Side-chain recognition between an antibody Fv and a lipocalin-like protein

The starting design is an antibody Fv modelled against a lipocalin-like domain-containing protein from Bacteroidota.

Target sequence: MKKALSLLILILTISACTSDKKQNAIEGTWRLISAETTEKDSTFSTFNAKTKMIKIINDSHFAFFNHDLNNGKDSTAAVFFGGGGKYTLKDSMYTENLEYFSNRQWENNKFEFVVKVKNDTLIQKGIEKVEKLGIDRIIVEKYVREK

Starting design: VH: QVQLTESGPGLVAPSQSLSITCTVSGFSLADFSVHWVRQPPGKGLEWLVVILMFNVVFYNSALKSRLSISKDNSKSQVFLKMNSLQTDDTAMYYCAREHKTFYWGQGTTLTVSS VL: DIELTQSPATLSVTPGDSVSLSCRASQSIKSDLHWYQQKSHESPRLLIKYASTLASGIPSRFSGSGSGTDFTLSINSVETEDFGMYFCQQDKSVRTTFGGGTKLEIK

In silico complex, binder last:
């Protein structure tokens, strides 16, 4: 009787302590290598080789940072922005809430993207819509895993 | 409050270059597209160019060899340059912010005359 | 490029008349068509957006209709302040274009 009850308590304790930590294929640090935007009747590259953008995705949040590679010294080409928030992933549907952004007018917009990871490449495709700025466009971004 | 103000030389001789500046306030050039449109005296509106928030540019195809556009987000300024001016380039020059529809500046007059 | 053709070029009317101005696109632009009024030495003023939506502060005697390639601006009971130029604009393309204009003048 007492030995069986002690074993049952131990089993319940082990079960309470053994939660699996699931790691999505999209988790990691990613560097942007291409970007295409479709707006109205036109598709064009929005990738800027004079900048570096990284995206960091953990089990609950994303963050991104982008800056020019000339330390902001050329005022016509200088850029810095960053942002982040919570995301969910359901199959290939990645939904991010842009809670934080250097351009505050974008904050609290949700964006839905189809994501795919193959051979350390992340492809992210979806509609970027921000009503109060009149933004409505399709974006396709490709990232490689940063190491 | 959104405002766009064009400034330029007013009078330019033929064969010279136009350089005009659109100074904006009440919005960020990082978030909106800006267009240039001209209007010759007593005539219609002619679209010249758009610069998108990504510095991607689309020109009027008939004028593209003479036009260039750039912007400086930190100064809230858009710059239009037109080379090889002729008398028929005489017009009112407007900049406009696109947010679903156009919000127009007051315009600046360019006269091309000797 | 998408060409917009406005007709008539000139429309002479008496105050109180009702008029219709035409804008025709060289290809379908769905409802991405806007109407402007322009008086001498002024910037264009938006009247109608997206073919039929009245812009803020514009009198209800102005209305727009149409889709695809054929669009109409209507002014019900023209007032003396309505005389001037009227332009249509398409922004279906990133390469926006304007119609040649219709001059509304007093008869």
């Amino acid at each position: 009787m007492k030995k069986a009850l002690s074993l049952l308590i131990l089993i319940l304790t082990i079960s309470a302590c053994t939660s699996d930590k699931k790691q999505n294929a999209i988790e990691g640090t990613w560097r942007l290598i291409s970007a295409e935007t479709t707006e109205k009747d036109s598709t064009f590259s929005t990738f800027n080789a004079k900048t570096k953008m990284i995206k960091i995705i953990n089990d609950s949040h994303f963050a991104f940072f982008n800056h020019d590679l000339n330390n902001g010294k050329d005022s016509t080409a200088a850029v810095f922005f960053g942002g982040g928030g919570k995301y969910t992933l359901k199959d290939s549907m990645y939904t991010e809430n842009l809670e934080y952004f250097s351009n505050r007018q974008w904050e609290n917009n949700k964006f839905e993207f189809v994501v795919k990871v193959k051979n350390d490449t992340l492809i992210q495709k979806g509609i970027e819509k921000v009503e109060k700025l009149g933004i409505d466009r399709i974006i396709v971004e490709k990232y490689v895993r940063e190491k | 409050q959104v405002q766009l103000t064009e400034s330029g030389p007013g009078l330019v001789a033929p064969s010279q270059s136009l350089s005009i500046t659109c100074t904006v306030s009440g919005f960020s050039l990082a978030d909106f597209s800006v267009h240039w449109v001209r209007q010759p005296p007593g005539k219609g509106l002619e679209w010249l160019v758009v610069i998108l928030m990504f510095n991607v540019v689309f020109y009027n195809s008939a004028l593209k060899s003479r036009l260039s556009i750039s912007k400086d987000n930190s100064k809230s300024q858009v710059f239009l340059k037109m080379n090889s001016l002729q008398t028929d380039d005489t017009a009112m020059y407007y900049c406009a912010r696109e947010h679903k529809t156009f919000y127009w500046g007051q315009g600046t007059t360019l006269t091309v005359s000797s | 490029d998408i060409e917009l053709t406005q007709s008539p070029a000139t429309l002479s009317v008496t105050p109180g008349d009702s008029v219709s101005l035409s804008c025709r696109a060289s290809q379908s632009i769905k409802s991405d068509l806007h109407w402007y009024q322009q008086k001498s030495h002024e910037s264009p003023r938006l009247l109608i957006k997206y073919a039929s939506t009245l812009a803020s502060g514009i009198p209800s005697r102005f209305s727009g209709s149409g889709s695809g390639t054929d669009f109409t601006l209507s002014i019900n009971s023209v007032e003396t302040e309505d005389f001037g130029m009227y332009f249509c604009q398409q922004d279906k393309s990133v390469r926006t274009t304007f119609g040649g204009g219709t001059k509304l003048e007093i008869k």

All structures and effects on binding here are a prediction model's presumably sensible guesses, not measurements. The prefixes H: and L: mark the binder's heavy and light chains, each numbered sequentially, and residues without a prefix belong to the target.

In CDR-H2, H:Leu52, H:Val56 and H:Phe58 gather around Phe44 on a target strand. H:Asp31 and H:Phe32 of CDR-H1 join H:His99 of CDR-H3 against helical Leu133. Nearby, H:Glu98 and H:Lys100 form salt bridges with Lys40 and Glu131 respectively. CDR-L3 lies along Lys40, Asp41 and Ser42. This design is the first baseline, and a candidate's edits carry forward only when it becomes the new baseline.

1. The edits H:F54D and H:F58L replace rings that rest on Thr46 and Arg137, and on Phe44, respectively. The pair is predicted to be very harmful. H:Leu58 still meets Phe44, but H:Asp54 only grazes its neighbors, the binder shifts and the Glu131 salt bridge breaks. Aspartate probably cannot replace the ring's packing, even beside an arginine, though neither edit is isolated.

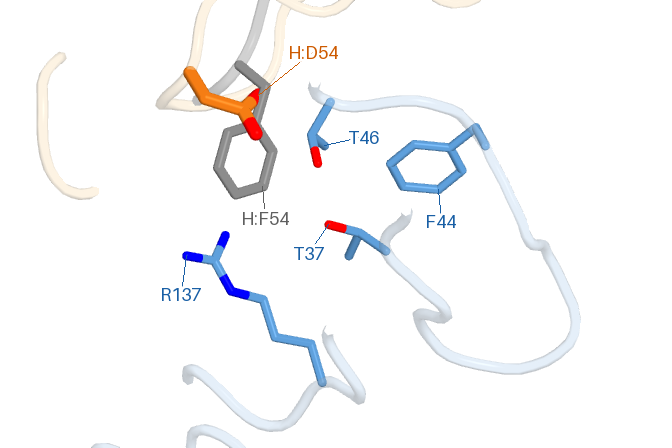
H:F54D beside Thr46 and Arg137, with the old side chain gray, the new one orange and target residues blue. Only one of the repeated predictions is pictured each time, with dashes for its possible hydrogen bonds; a bond that most other predictions lack is treated as absent in the text.

2. H:V56T swaps a methyl for a hydroxyl on a side chain lying against Phe44. The predicted effect is severely harmful, and no reliable binding geometry emerges. Because the shape hardly changes, the likely cost is burying a polar group against the ring.

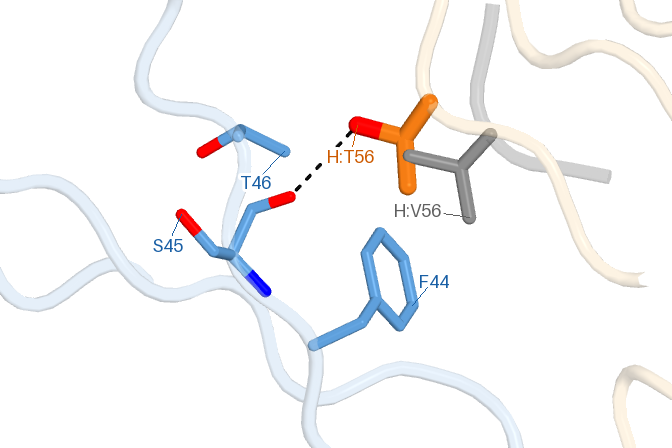
H:V56T beside Phe44, Ser45 and Thr46.

3. This candidate combines H:L52K, at a Phe44 contact, with H:H99F, where histidine touches Leu133 and hydrogen-bonds to the backbone of Lys132 and Gly134. It is predicted to be helpful and becomes the baseline. H:Lys52 forms a salt bridge with Glu39, and H:Phe99 lies along Lys132, Leu133 and Gly134, although H:Lys100 loses Glu131. Either the charge pair or the new packing could supply the gain.

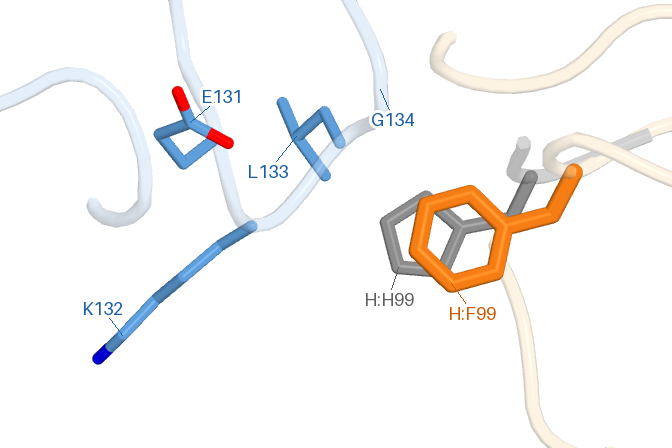
H:H99F beside Lys132, Leu133 and Gly134.

4. H:D31M replaces an aspartate that hydrogen-bonds to Asn103 and touches Leu133, H:K52M replaces the partner of Glu39, and L:V94Y enlarges a residue against Ser42. Together they are predicted to be very harmful. The binder's placement becomes uncertain, perhaps through lost polar pairing or crowding by tyrosine.

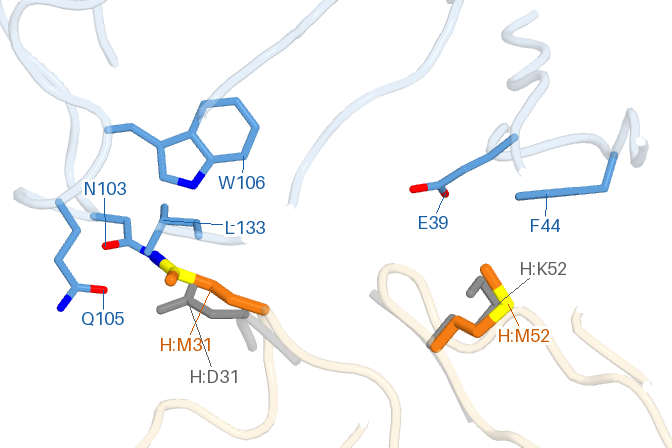
H:D31M and H:K52M with Glu39, Phe44, Asn103 and Leu133.

5. H:M53Q alters a methionine that only brushes Trp106, Ile135 and Arg137. The edit is predicted to be harmless but brings no gain, so the baseline stands. Glutamine lightly touches Ile135, suggesting that little depends on either side chain in this setting.

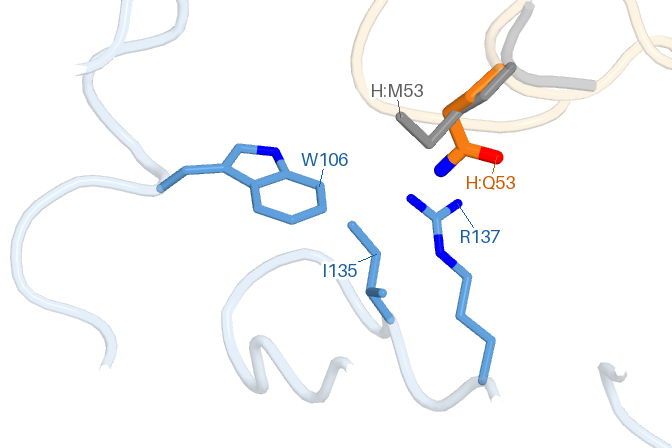
H:M53Q among Trp106, Ile135 and Arg137.

6. H:E98G removes a carboxylate paired with Lys40, while L:V94I extends the valine on Ser42. In the prediction the combination is harmless, level with the baseline, and it is not kept. H:Gly98 makes no lasting contact, whereas L:Ile94 meets Glu39 and Lys40 and forms a backbone hydrogen bond with Asp41. Loss and gain may cancel.

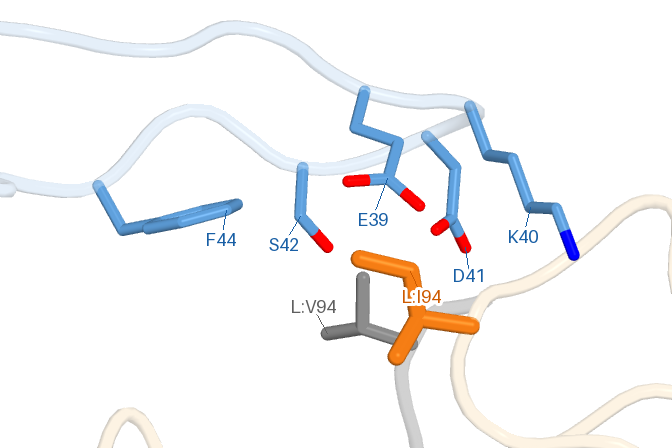
L:V94I beside Glu39, Lys40, Asp41 and Ser42.

7. H:D31Y and H:E98Y put tyrosines in place of the acid touching Asn103 and Leu133 and the acid paired with Lys40. This is predicted to be strongly harmful, leaving no dependable model of the complex. Since the previous candidate tolerates losing H:Glu98, added bulk or the loss of H:Asp31 seems the likelier cause.

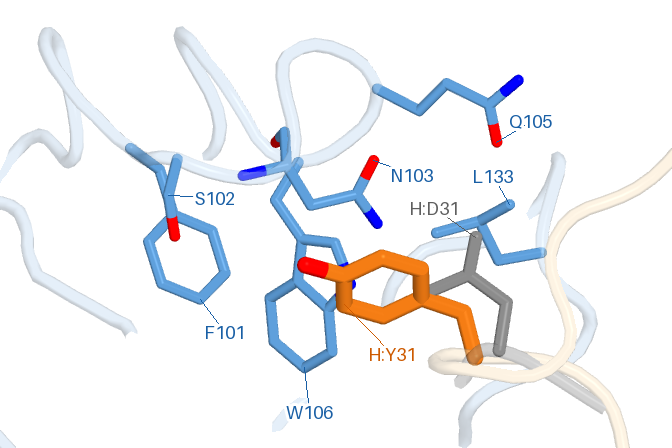
H:D31Y near Asn103, Gln105, Trp106 and Leu133.

8. H:F99L exchanges the ring spanning Lys132, Leu133 and Gly134 for a smaller hydrophobic group. Predicted to be helpful, it enters the baseline. H:Leu99 concentrates on Leu133, and H:Lys100 regains Glu131. Leucine plausibly preserves the useful packing while leaving room for the neighboring salt bridge.

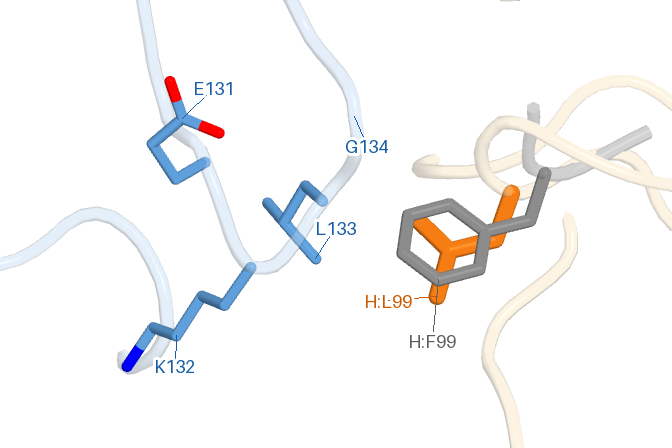
H:F99L beside Glu131, Lys132, Leu133 and Gly134.

9. H:F58S puts a small polar residue where a ring covers Ser42 and Phe44. The edit is predicted to be very harmful. Serine holds no steady contact and H:Phe54 leaves Thr46, although H:Asp31 gains a hydrogen bond to Gln105. Uncovering Phe44 is the probable cost.

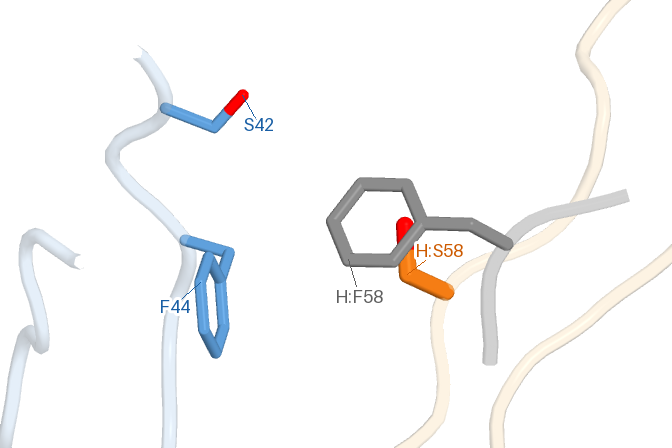
H:F58S beside Ser42 and Phe44.

10. H:F58N replaces the same ring on Ser42 and Phe44 with an amide. Its predicted effect is also severely harmful. Asparagine reaches Phe44, but CDR-L3 loses hydrogen bonds to Lys40 and Asp41, and new heavy-chain contacts do not compensate. Reaching Phe44 is apparently insufficient without a nonpolar surface to offer it.

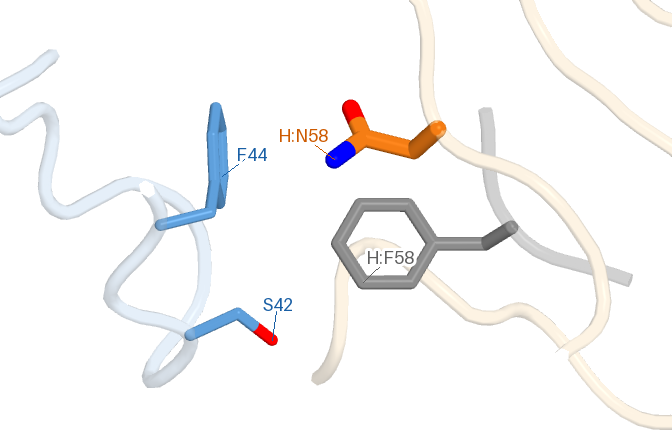
H:F58N beside Ser42 and Phe44.

11. L:S93T adds a methyl to the serine that hydrogen-bonds with Asp41. It is predicted to be harmful. Threonine only skims Lys40, and although L:Lys92 gains a salt bridge to Asp41, L:Asp91 and L:Val94 lose their backbone hydrogen bonds to the target. Branching may disturb how this version of the loop sits.

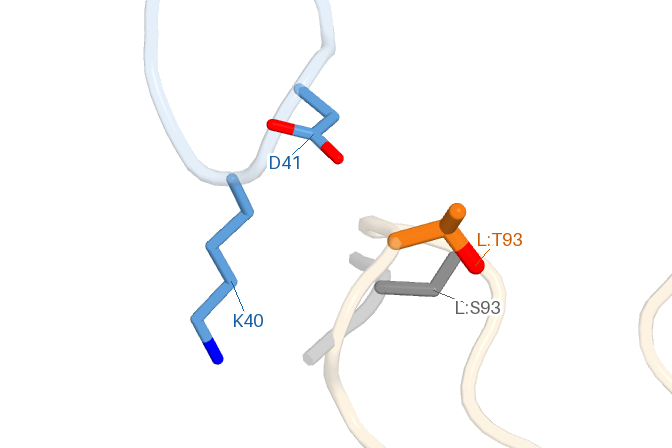
L:S93T beside Lys40 and Asp41.

12. This candidate joins H:A30T, at a position without lasting contact, H:M53Q, at the fringe of Trp106, Ile135 and Arg137, and H:F58L, on Ser42 and Phe44. The set is predicted to be helpful and becomes the baseline. H:Thr30 grazes Asn103, H:Gln53 settles on Ile135 and H:Leu58 retains Phe44. H:Lys52 now meets Phe44 and H:Phe54 meets Phe101, while hydrogen bonds to Asn103 and Asp41 lapse. Better overall packing may explain the gain, which belongs to no single edit. Leucine's acceptability here also points to H:F54D as the first candidate's problem.

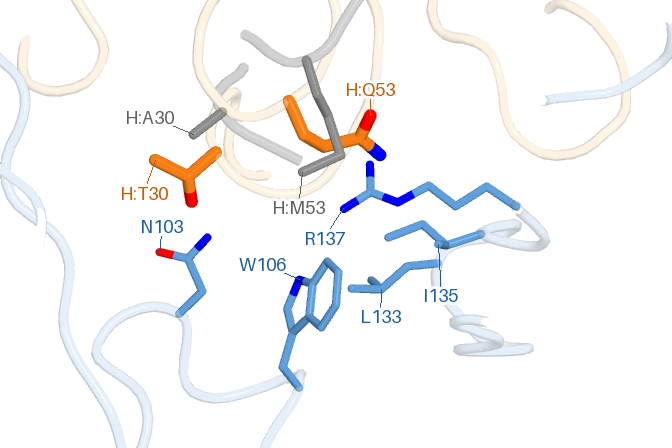
H:M53Q and H:A30T with Asn103, Trp106, Ile135 and Arg137.

13. H:N55V changes an asparagine in glancing contact with Thr76 and Val79. The change is predicted to be harmful. Valine finds no stable partner, and packing on Gln105, Ile135 and Phe101 is lost even as hydrogen bonds to Asn103 and Asp41 return. The effect looks indirect, perhaps because asparagine allows a turn geometry that valine resists.

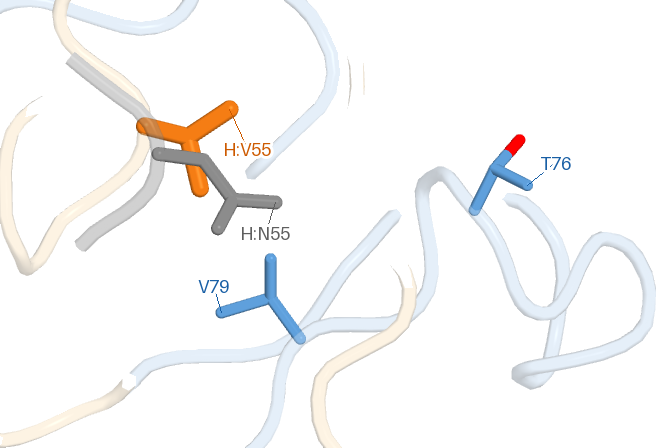
H:N55V near Thr76 and Val79.

14. L:S93T, at a serine now hydrogen-bonded to Ser42, comes with L:R95Y, at an arginine that just reaches Ser42. The pair is predicted to be helpful, and both edits join the baseline. Neither new side chain makes more than light contact, but L:Val94 between them gains Phe44, which suggests a reseated loop. The contrast with L:S93T alone could reflect the tyrosine or the altered heavy chain.

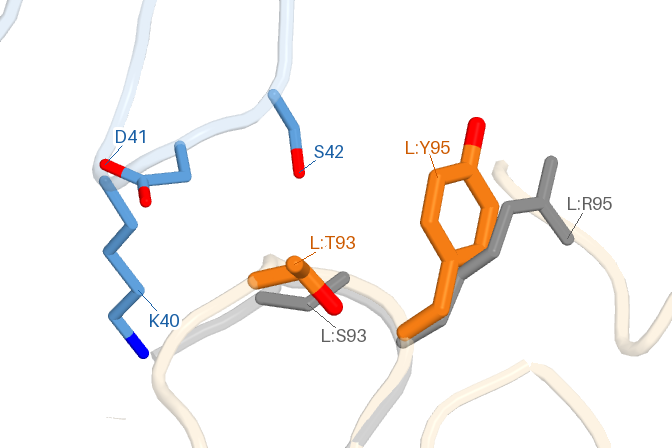
L:S93T and L:R95Y beside Lys40, Asp41 and Ser42.

15. H:F32L alters a Leu133 contact, H:N55H the residue skirting Thr76 and Val79, and H:L58P a Phe44 contact. Their combined effect is predicted to be harmful. H:Leu32 keeps Leu133 and H:His55 gains Thr46, but proline scarcely reaches Phe44, and H:Val56 loses both Phe44 and Thr46. Although H:Val57 moves onto Phe44, disruption of this cluster is a plausible cause.

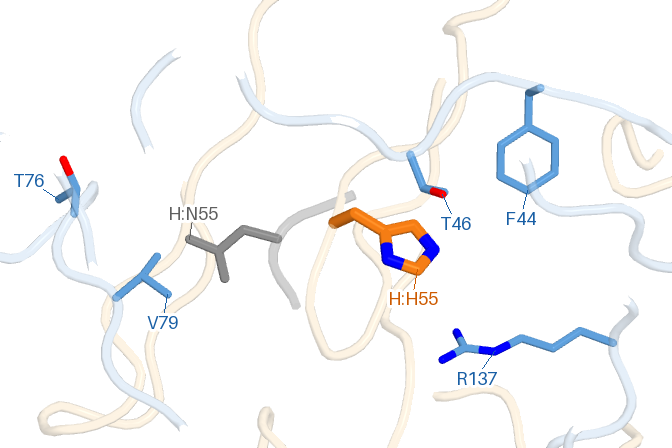
H:N55H among Phe44, Thr46, Thr76 and Val79.

16. H:E98K reverses a charge paired with Lys40 but also close to Glu39, and L:T93Y enlarges a residue that skims Lys40, Asp41 and Ser42. The prediction marks the pair as harmful. L:Tyr93 rests on Asp41, H:Lys98 faces the like charge of Lys40, and H:Val56 and L:Val94 both leave Phe44. Repulsion and lost packing may each contribute.

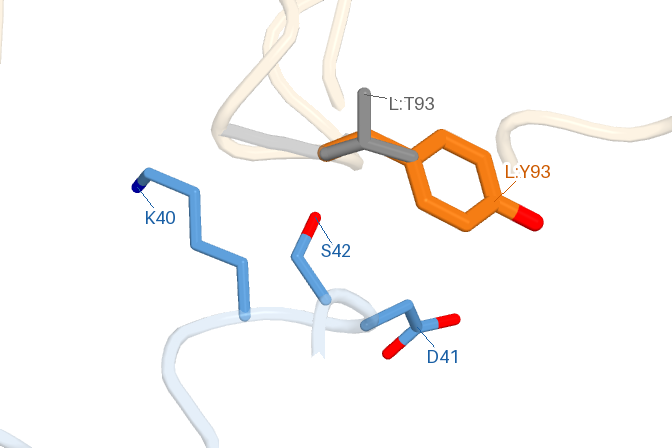
L:T93Y beside Lys40, Asp41 and Ser42.

17. H:K52G removes the side chain engaging Glu39 and Phe44, while H:F54M replaces the ring nested among Phe81, Phe101 and Trp106. This candidate is predicted to be very harmful, with no trustworthy placement of the binder. Loss of the salt bridge, the aromatic packing or both could be responsible.

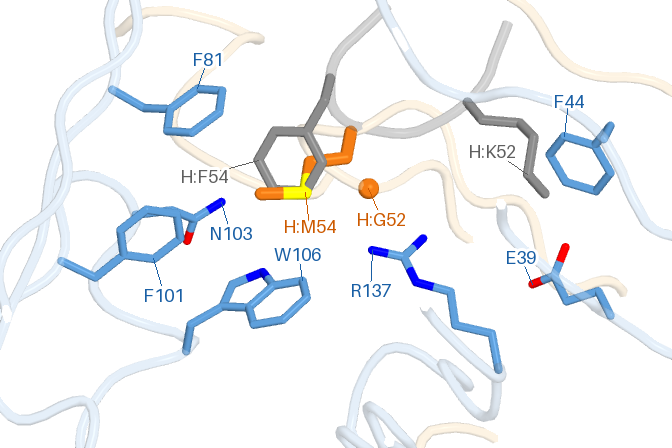
H:F54M and H:K52G with Glu39, Phe44, Phe81, Phe101 and Trp106.

The best design is candidate 14, which is predicted to be far better than the start and has a confidently modelled interface. It carries H:A30T, H:L52K, H:M53Q, H:F58L, H:H99L, L:S93T and L:R95Y.

Final design: VH: QVQLTESGPGLVAPSQSLSITCTVSGFSLTDFSVHWVRQPPGKGLEWLVVIKQFNVVLYNSALKSRLSISKDNSKSQVFLKMNSLQTDDTAMYYCARELKTFYWGQGTTLTVSS VL: DIELTQSPATLSVTPGDSVSLSCRASQSIKSDLHWYQQKSHESPRLLIKYASTLASGIPSRFSGSGSGTDFTLSINSVETEDFGMYFCQQDKTVYTTFGGGTKLEIK

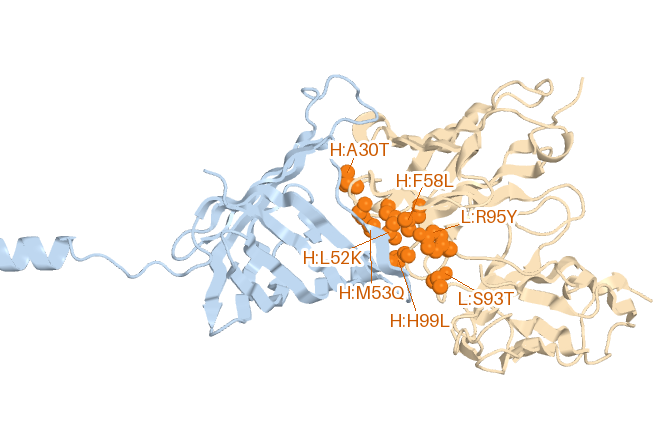
The whole final complex, with the target pale blue, the binder pale orange and side chains that differ from the start as orange spheres.

The predictions favor a binder that surrounds Phe44 with nonpolar surface, supplied here by H:Val56, H:Leu58, L:Val94 and the stem of H:Lys52. They also favor leucine at H:99, joining H:Asp31 and H:Phe32 on Leu133. An aromatic ring at H:54 appears to suit Phe81, Phe101 and Trp106, although that evidence comes from combined edits. Complementary charges border these patches: H:Lys52 meets Glu39, H:Lys100 meets Glu131, L:Lys92 meets Asp41, and L:Asp91 and the apparently dispensable H:Glu98 meet Lys40.

The predictions most clearly disfavor polar side chains at H:56 and H:58. They also count against valine at H:55 and, less certainly, proline at H:58, bulky replacements at H:31, and tyrosine or lysine at H:98. Against this target, they generally favor keeping the hydrophobic patches covered over gaining a hydrogen bond at the edge.